# A VHH Nanobody Against a Bacterial DUF4286 Family Protein, Mutation by Mutation

## The starting design and how it sits

The target is a DUF4286 family protein from Bacteria, and the sequence used here may be only one domain of it. The binder is a nanobody, the single variable domain of a heavy-chain-only antibody. All the structures and all the changes in binding described here are computed by a structure prediction model; none was measured in a lab.

Target sequence: MSDLPEHMLIVTARVDPSVESEWNHWYDAVHLPEILDCPGFLDARRYVTAFDGQREYVTVYRLASPTALDGEIFNARRGWYQFAAHVTATVRAFTALKMETGS

Starting binder sequence: QVQLVESGGGLVQPGGSLRLSCVASGFTLSTYPMNWFRQAPGKEREFVAGVNLGGTRTYYADSVKGRFTVSRDDAKNTVYLQMNSLKPEDTGVYYCKREPGLGPPDLWGQGTQVTVSS

Backbone model:
């Protein structure tokens, strides 16, 4: 991403260590490509932090517009499937905030 | 008050059937993937079955394939688990789970006990 997105979907997740390796493989090989193939999803990147041995993952999806989230294909594909008991996640959309002048 | 409430559990003989219901209140179920999990005493929760938005995809743990059917009735704000050919190994507390929405976090139900015993 050479420029910051106007619209994005941010997914945060923590995953039980017992399934973390399998979950990451599935996410990278199956889930991320399937979501990126949805209309209005332009690109994505996954991030991780490892503070004090804890891991938290973030996926940032660049969206063409917020209406990408209304799509039937996307809504049929989203979810954690077999991992749902082991993943604590949030999924939220953001639009760039217009900066106020004069501060 | 956003909650999921399971019902329909009970004591049943091996080979019997039960139908579990999971009723959502305080939110509209239709915009969430929904799952069933179970937990036997001394064991971790395990995935049982799940259904996507619109009900076009269903998926099952190998141990229940062919015996259990998950469905949703979004007009009634309810998810069902039809359990046939029950075995003692199916004994446990069954939980309904709402996956995260586009904003709201995940949500677990309170659970309903299923006991398969002669």
């Amino acid at each position: 991403m050479s420029d910051l997105p106007e619209h994005m979907l941010i997914v945060t997740a923590r995953v039980d260590p017992s399934v973390e390796s399998e979950w990451n493989h599935w996410y990278d090989a199956v889930h991320l490509p399937e979501i990126l193939d949805c209309p209005g999803f332009l690109d994505a990147r996954r991030y991780v932090t490892a503070f004090d041995g804890q891991r938290e993952y973030v996926t940032v999806y660049r969206l063409a517009s917020p209406t990408a989230l209304d799509g039937e294909i996307f809504n049929a594909r989203r979810g954690w499937y077999q991992f749902a008991a082991h993943v604590t996640a949030t999924v939220r959309a953001f639009t760039a905030l217009k900066m106020e002048t004069g501060s | 008050q956003v909650q999921l409430v399971e019902s329909g559990g009970g004591l049943v003989q091996p080979g019997g059937s039960l139908r579990l219901s999971c009723v959502a209140s305080g939110f509209t179920l239709s915009t969430y993937p929904m799952n069933w999990f179970r937990q036997a005493p001394g064991k971790e929760r395990e995935f049982v079955a799940g259904v996507n938005l619109g009900g076009t995809r269903t998926y099952y743990a190998d141990s229940v394939k062919g015996r259990f059917t998950v469905s949703r009735d979004d007009a009634k704000n309810t998810v069902y688990l039809q359990m046939n050919s029950l075995k003692p190994e199916d004994t446990g507390v069954y939980y309904c789970k709402r996956e995260p929405g586009l904003g709201p976090p995940d949500l677990w139900g309170q659970g309903t006990q299923v006991t398969v015993s002669s």

Residues are numbered sequentially along each chain, not by an antibody numbering scheme.

In the predicted complex, the binder covers a target surface that mixes charge, polar groups, aromatic rings and exposed backbone. From CDR1, the backbone of T31 hydrogen-bonds to target R78, and P33 packs against the same arginine. From CDR2, N52 reaches the backbone of target A76, L53 lies against N75 and R78, and Y59 packs on Y81. R57 forms a salt bridge with target E34 and a hydrogen bond with Y81, although it also sits near the like charge of R77.

CDR3 brings K97, whose side chain hydrogen-bonds to the backbone of target A84, and E99, which packs on G79, W80 and A84 while bonding to the backbone of W80 and Y81. P100 offers a backbone hydrogen bond to R78, L102 packs on F74 and R78, and G103 pairs backbone to backbone with V91. Two framework residues, F37 and F47, add packing on A84, A85 and Q82.

Each candidate below changes the parent sequence, meaning the best design so far. A mutation is kept only if the candidate is predicted to bind better than that parent.

## G103H

This candidate changes G103, near the end of CDR3, to histidine. The mutation is computed to be unfavorable, so the parent sequence stays as it was. In the parent, G103 has no side chain and meets the target through a backbone-to-backbone hydrogen bond with V91. The model gives no reliable placement for the histidine. A likely reason is size: a ring is added where the binder was using only its backbone.

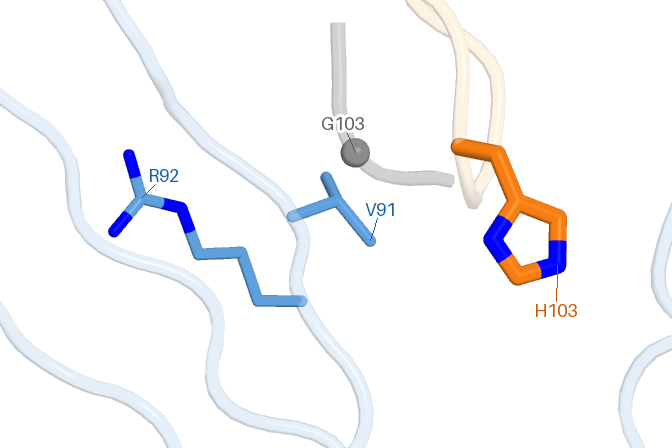
Close-up of G103H, with the old side chain in gray, the new one in orange and target residues V91 and R92 in blue. In every panel, a dashed line is a polar contact in that particular model; the text goes by what most predictions agree on, which may be fewer bonds.

## Y32K + L53I + K97R

This candidate changes one residue in each CDR: Y32 to lysine, L53 to isoleucine and K97 to arginine. The predicted effect is negative, and none of the three is kept. Y32 makes only slight contact with target R78, L53 packs on N75 and R78, and K97 bonds to the backbone of A84. None of the new side chains is placed with confidence. Y32K does put a positive charge near the positive R78, which may be unhelpful, but the three effects cannot be separated.

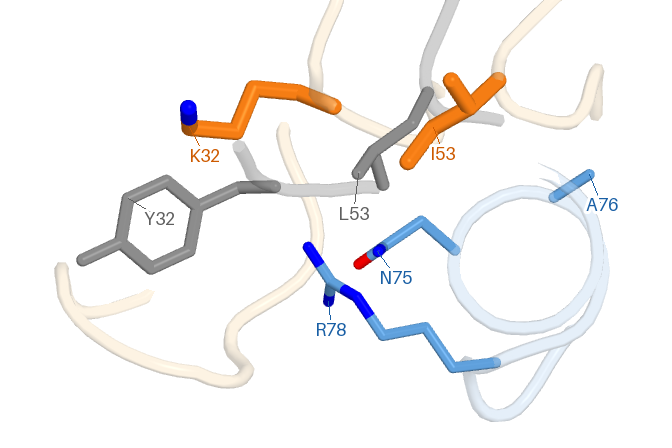
Close-up of L53I and Y32K, with target residues N75, A76 and R78.

## Y59F + E99Q + L102Y

Here Y59 in CDR2 becomes phenylalanine, while E99 and L102 in CDR3 become glutamine and tyrosine. Together they are computed to be unfavorable, and the parent sequence is unchanged. Y59 packs on target Y81, E99 combines packing with hydrogen bonds to the backbone of W80 and Y81, and L102 packs on F74 and R78. The new poses are uncertain. E99Q removes a negative charge and Y59F a polar hydroxyl, and either might matter, but this candidate cannot say which mutation is responsible.

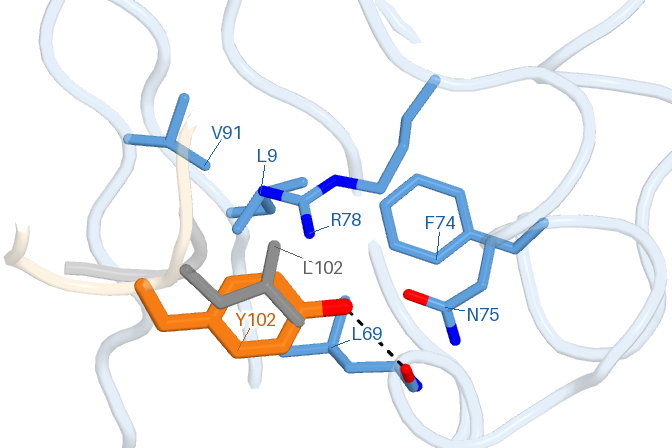
Close-up of L102Y, with target residues L9, L69, F74, N75, R78 and V91.

## L102D

This candidate changes only L102 in CDR3, to aspartate. The predicted effect is negative, so leucine remains. L102 packs on target F74 and R78. The aspartate has no dependable modelled position, so its contacts cannot be read directly. Its negative charge could in principle have suited R78; the likelier problem is that a charged group is a poor neighbor for the nonpolar ring of F74.

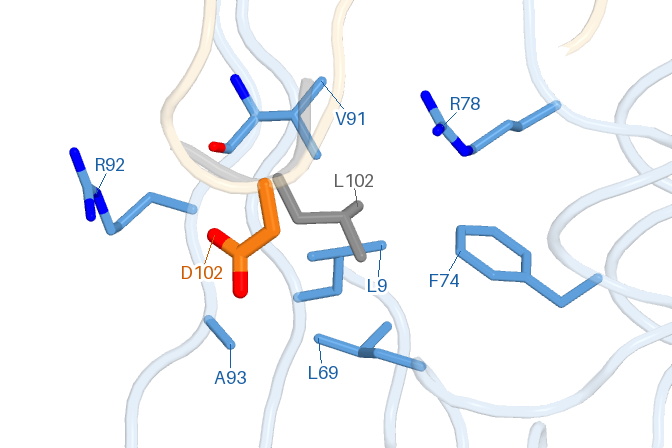
Close-up of L102D, with target residues L9, L69, F74, R78, V91, R92 and A93.

## K97M

This candidate changes K97, at the start of the CDR3 contacts, to methionine. It is computed to be unfavorable, and lysine is retained. The lysine side chain hydrogen-bonds to the backbone of target A84. Methionine is also long and flexible but carries no charge and cannot replace that bond in the same way, which probably accounts for the loss. The model does not settle on a pose for it.

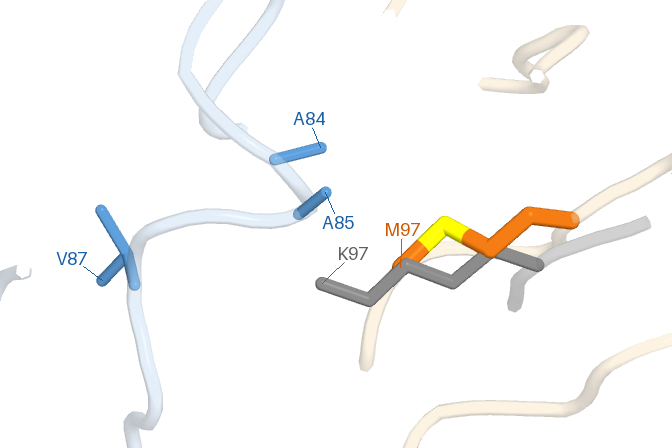
Close-up of K97M, with target residues A84, A85 and V87.

## R57M + G101L + G103V

This candidate changes R57 in CDR2 to methionine, and G101 and G103 in CDR3 to leucine and valine. The combination has a negative predicted effect, and nothing carries forward. R57 holds a salt bridge with target E34 and a hydrogen bond to Y81; G101 only grazes R78 and V91; G103 shares a backbone hydrogen bond with V91. Methionine cannot form a salt bridge, a plausible cost even though it also removes the like charge near R77. With all three new poses unclear, the blame cannot be divided.

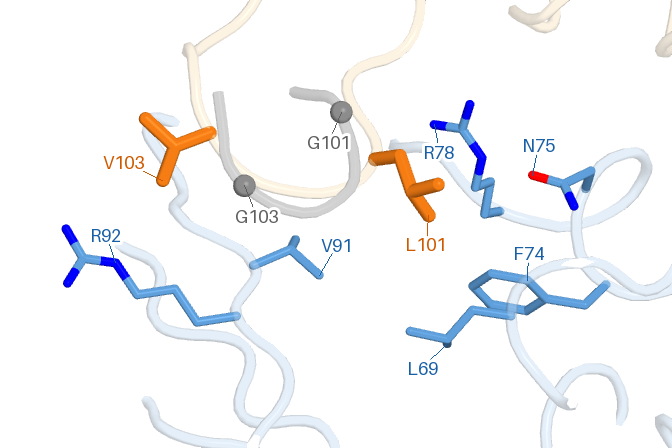
Close-up of G101L and G103V, with target residues L69, F74, N75, R78, V91 and R92.

## G101E

This candidate changes G101 alone, placing glutamate in the middle of CDR3. The mutation is computed to be unfavorable, so glycine stays. In the parent, G101 makes only light contact with target R78 and V91. A negative charge near R78 might look attractive, yet no trustworthy pose supports such a pairing. The added size at a glycine position is the simplest suspect.

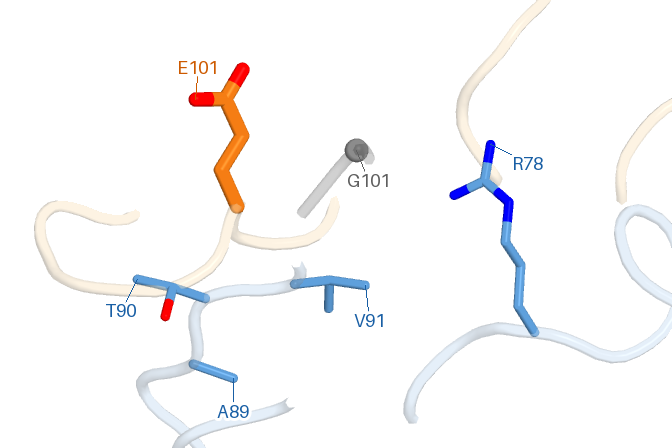
Close-up of G101E, the variant laid onto the earlier design's pose, with target residues R78, A89, T90 and V91.

## E99R

This candidate replaces E99 in CDR3 with arginine. The predicted effect is negative, and glutamate is kept. E99 packs on target G79, W80 and A84, and its side chain hydrogen-bonds to the backbone of W80 and Y81. Arginine reverses the charge and is larger, so it probably cannot take over the same role. Its own position is not confidently modelled.

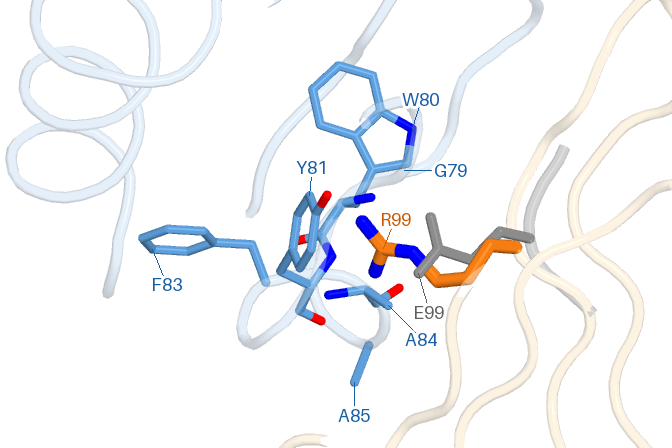
Close-up of E99R, the variant laid onto the earlier design's pose, with target residues G79, W80, Y81, F83, A84 and A85.

## G101V

This candidate returns to G101, now with valine. It is computed to be unfavorable, leaving the parent sequence intact. The glycine touches target R78 and V91 only lightly, and the valine has no confident pose. Valine is uncharged, unlike the glutamate tried earlier, so charge alone does not explain the losses here. Added bulk fits both results.

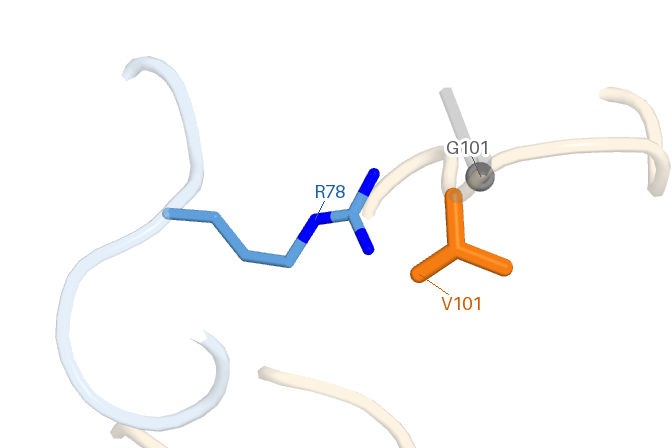
Close-up of G101V, with target residue R78.

## L53G

This candidate changes L53 in CDR2 to glycine, removing its side chain. The mutation is computed to be favorable, and G53 joins the parent sequence. Leucine packed on target N75 and R78; glycine makes only faint contact with N75 and A76. Elsewhere, P33 of the binder gains packing on target G79. Losing contact and improving may seem contradictory, but a nonpolar side chain beside polar N75 and charged R78 was perhaps worth little.

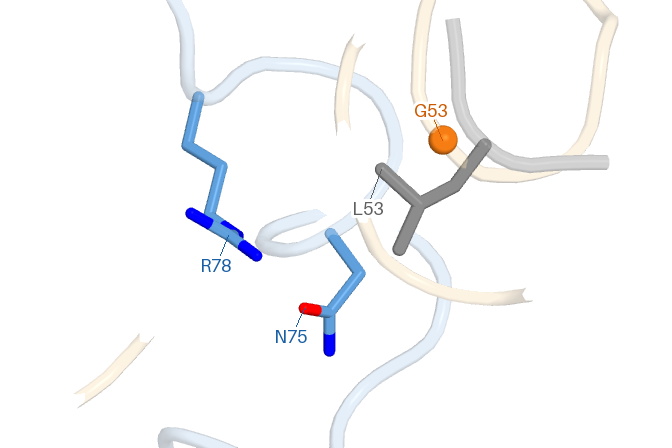
Close-up of L53G, with target residues N75 and R78.

## Y59W

This candidate, built on the G53 parent, changes Y59 in CDR2 to tryptophan. The predicted effect is positive, so W59 is carried forward too. Y59 packed on target Y81. The tryptophan keeps that packing and adds a side-chain hydrogen bond to the backbone of Y81. A larger aromatic surface that can also hydrogen-bond plausibly suits this spot.

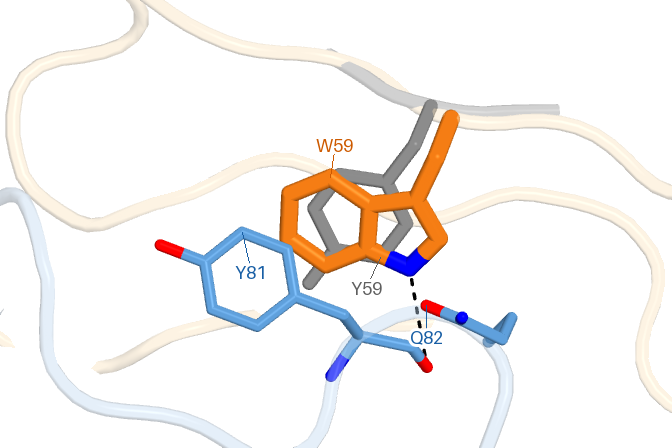
Close-up of Y59W, with target residues Y81 and Q82.

## N35W

This candidate changes N35, in CDR1, to tryptophan. It is computed to be strongly unfavorable, and the parent sequence, now with G53 and W59, stands. N35 scarcely meets target A84, whereas the tryptophan packs on both Y81 and A84. That gain comes with losses: the hydrogen bonds from R57 and W59 to Y81 disappear, as does the packing of L102 on F74. The large ring probably disturbs neighbors that were doing more useful work.

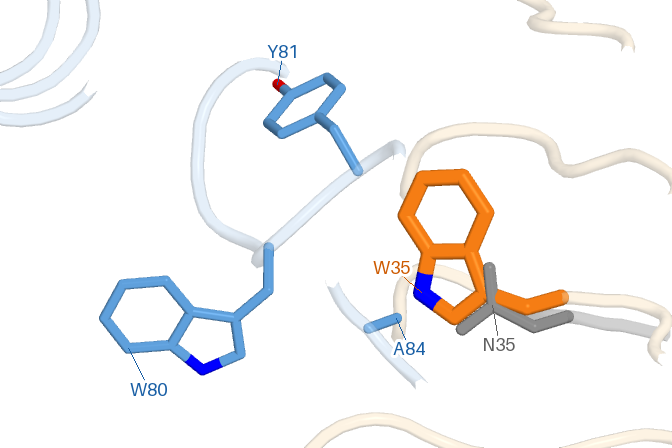
Close-up of N35W, with target residues W80, Y81 and A84.

## G101Q

This candidate puts glutamine at G101 in CDR3. The predicted effect is negative, and glycine remains. Here the new side chain is placed: it hydrogen-bonds to target R78 and packs on it, where glycine had only brushed R78 and V91. L102 shifts its packing from F74 to R92 and A93, and the K97 bond to the backbone of A84 is lost. The local gain evidently does not repay the rearrangement around it.

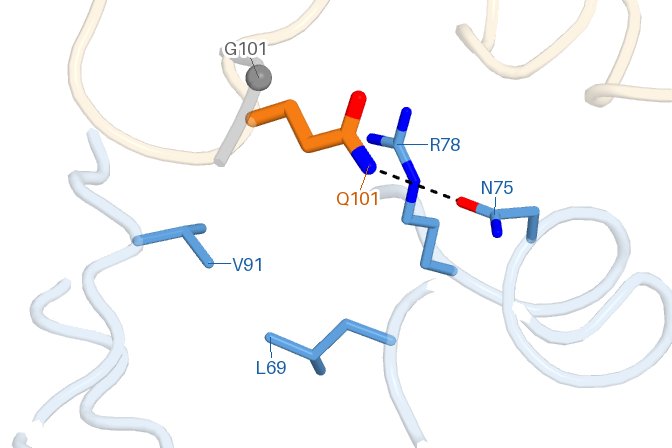
Close-up of G101Q, with target residues L69, N75, R78 and V91.

## P33L + N35D + N52H

This candidate changes P33 and N35 in CDR1 to leucine and aspartate, and N52 in CDR2 to histidine. Together they are computed to be strongly unfavorable, so all three original residues stay. P33 packs on target R78 and G79, N35 has only marginal contact with A84, and N52 hydrogen-bonds to the backbone of A76. The replacements lack confident poses. Histidine is bulkier than asparagine and may fit poorly, but the contacts do not show which mutation does the damage.

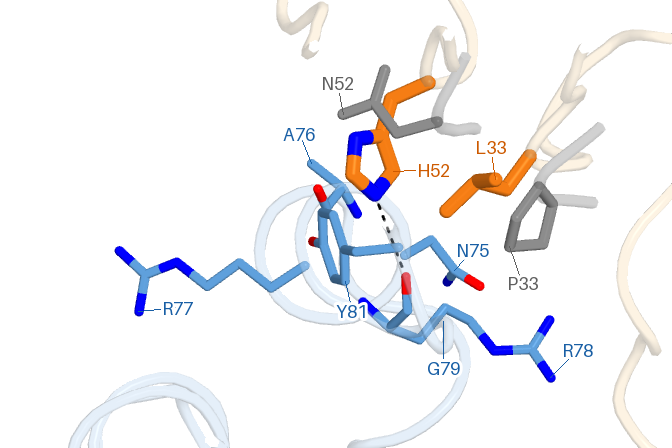
Close-up of N52H and P33L, with target residues N75, A76, R77, R78, G79 and Y81.

## E99S

This candidate shortens E99 in CDR3 to serine. The predicted effect is strongly negative, and glutamate stays. In the current parent, E99 packs on target G79 and W80 and hydrogen-bonds to the backbone of W80. Serine is polar too, but it is much smaller and uncharged, so it likely cannot cover the same ground. The model is unsure where it sits.

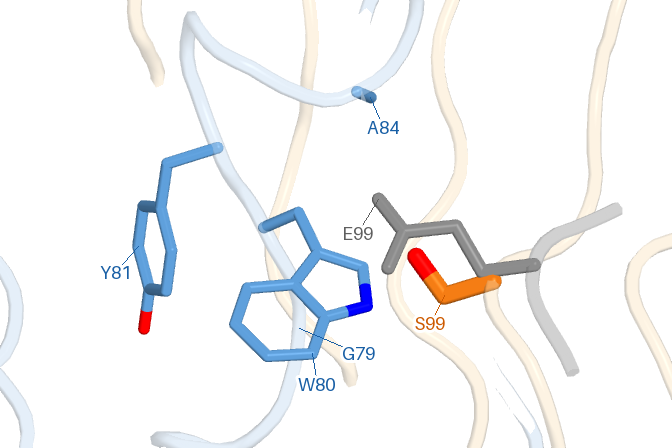
Close-up of E99S, with target residues G79, W80, Y81 and A84.

## G53A + E99Y + G103A

This candidate changes G53 in CDR2 to alanine, and E99 and G103 in CDR3 to tyrosine and alanine. The set is computed to be strongly unfavorable, and the parent sequence is untouched. G53 lies lightly against target N75 and A76, E99 packs on G79 and W80 and bonds to the backbone of W80, and G103 pairs with the backbone of V91. Tyrosine gives up the negative charge of glutamate, a reasonable suspect. Still, none of the poses is secure, and the two alanines may contribute.

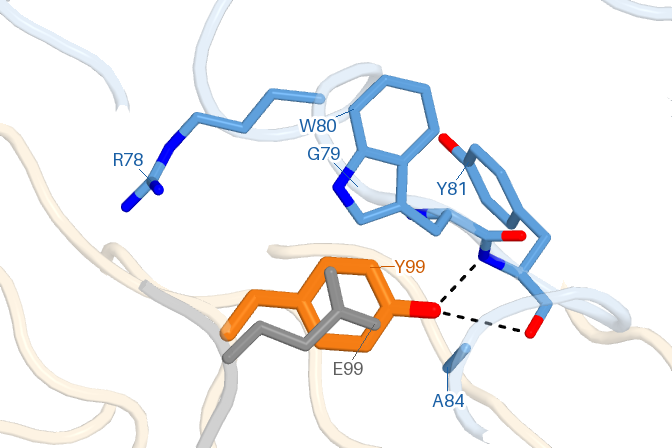
Close-up of E99Y, with target residues R78, G79, W80, Y81 and A84.

## W59Y + E99D + G101L

This candidate changes W59 in CDR2 back to tyrosine, and E99 and G101 in CDR3 to aspartate and leucine. The predicted effect is strongly negative, so none is adopted. W59 packs on target Y81 and bonds to its backbone, E99 engages G79 and W80, and G101 lightly touches R78 and V91. Aspartate keeps the charge of glutamate but is shorter, which may weaken its reach. The poses are unresolved, and the shares of the three mutations remain unknown.

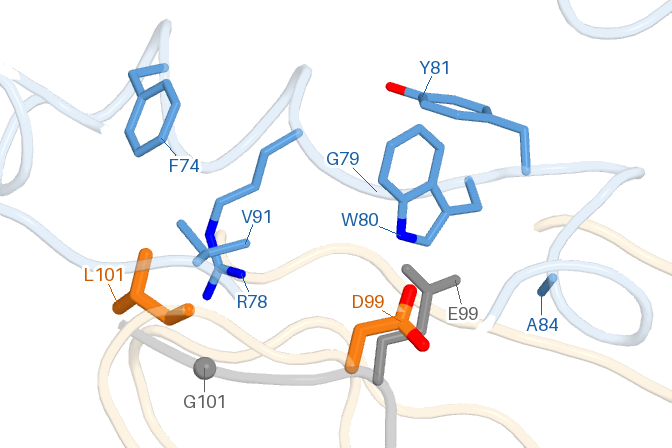
Close-up of E99D and G101L, with target residues F74, R78, G79, W80, Y81, A84 and V91.

## T31Q + Y32N + L102N

This candidate changes T31 and Y32 in CDR1 to glutamine and asparagine, and L102 in CDR3 to asparagine. Together they are computed to be favorable, and all three enter the parent sequence. T31 packed on target N75; Q31 keeps that packing, hydrogen-bonds through its side chain to the backbone of D70, and makes a backbone hydrogen bond to R78. N32 hydrogen-bonds to R78, which Y32 barely met. N102 keeps the packing of L102 on L69, gives up F74, and bonds to the backbone of A93. The K97 bond to A84 is lost. More polar side chains plausibly suit this polar edge, but the gain belongs to the set.

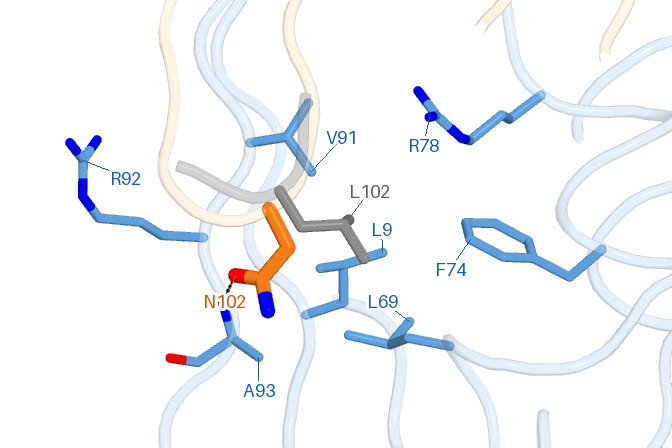
Close-up of L102N, with target residues L9, L69, F74, R78, V91, R92 and A93.

## N102Y

This candidate changes the newly introduced N102 in CDR3 to tyrosine. It is computed to be strongly unfavorable, and asparagine stays. Both residues pack on target L69, but the tyrosine lacks the hydrogen bond that N102 makes to the backbone of A93. Losing that bond, along with the tyrosine's greater size, is the likely cause.

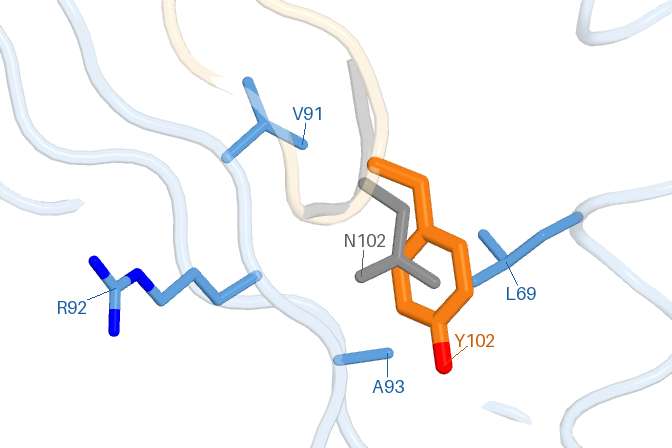
Close-up of N102Y, with target residues L69, V91, R92 and A93.

## The best design

The best design combines L53G, Y59W, T31Q, Y32N and L102N. It is predicted to be far better than the starting design, though its modelled interface is only moderately confident.

Best binder sequence: QVQLVESGGGLVQPGGSLRLSCVASGFTLSQNPMNWFRQAPGKEREFVAGVNGGGTRTWYADSVKGRFTVSRDDAKNTVYLQMNSLKPEDTGVYYCKREPGNGPPDLWGQGTQVTVSS

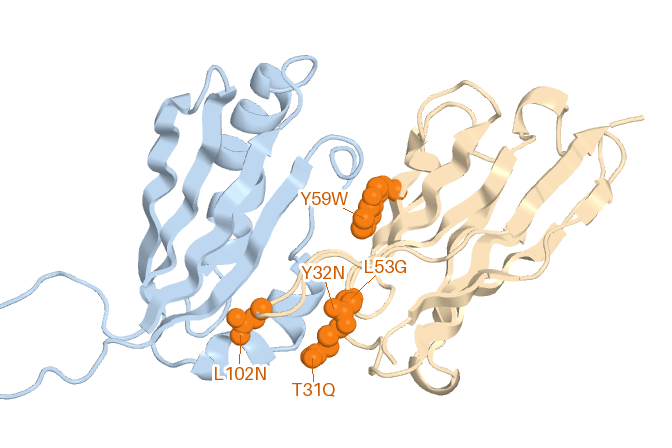
The whole final complex, with the target in pale blue, the binder in pale orange, and the side chains that differ from the start as orange spheres.

## What this target wants from a binder

The predictions favor keeping glutamate at binder position 99, against G79 and the backbone of W80. Arginine and serine each fail there alone; glutamine, tyrosine and aspartate fail only within combinations, so the case against them is weaker. At position 59, they favor a large aromatic residue that can also hydrogen-bond, and tryptophan is computed to beat tyrosine against Y81.

Glycine is favored at 101 and 103. At 101, glutamate, valine and glutamine each lose alone, even though glutamine gains contact with R78. At 103, histidine loses alone, while valine and alanine were tested only alongside other changes. Glycine also improves on leucine at 53; alanine there remains unresolved.

At 102, asparagine looks well matched to L69 and the backbone of A93. Tyrosine is strongly disfavored in its place, and aspartate was unfavorable in place of the original leucine. Polar residues at 31 and 32 belong to a favorable set, reaching D70, N75 and R78, but their separate value is untested.

Keeping R57 opposite E34 and N52 near A76 is sensible, although each was changed only in combination. Lysine at 97 is preferred to methionine, yet its bond to A84 is not indispensable, since the best design lacks it. Finally, avoid a bulky tryptophan at 35: new packing is a poor bargain if it costs the hydrogen bonds around Y81.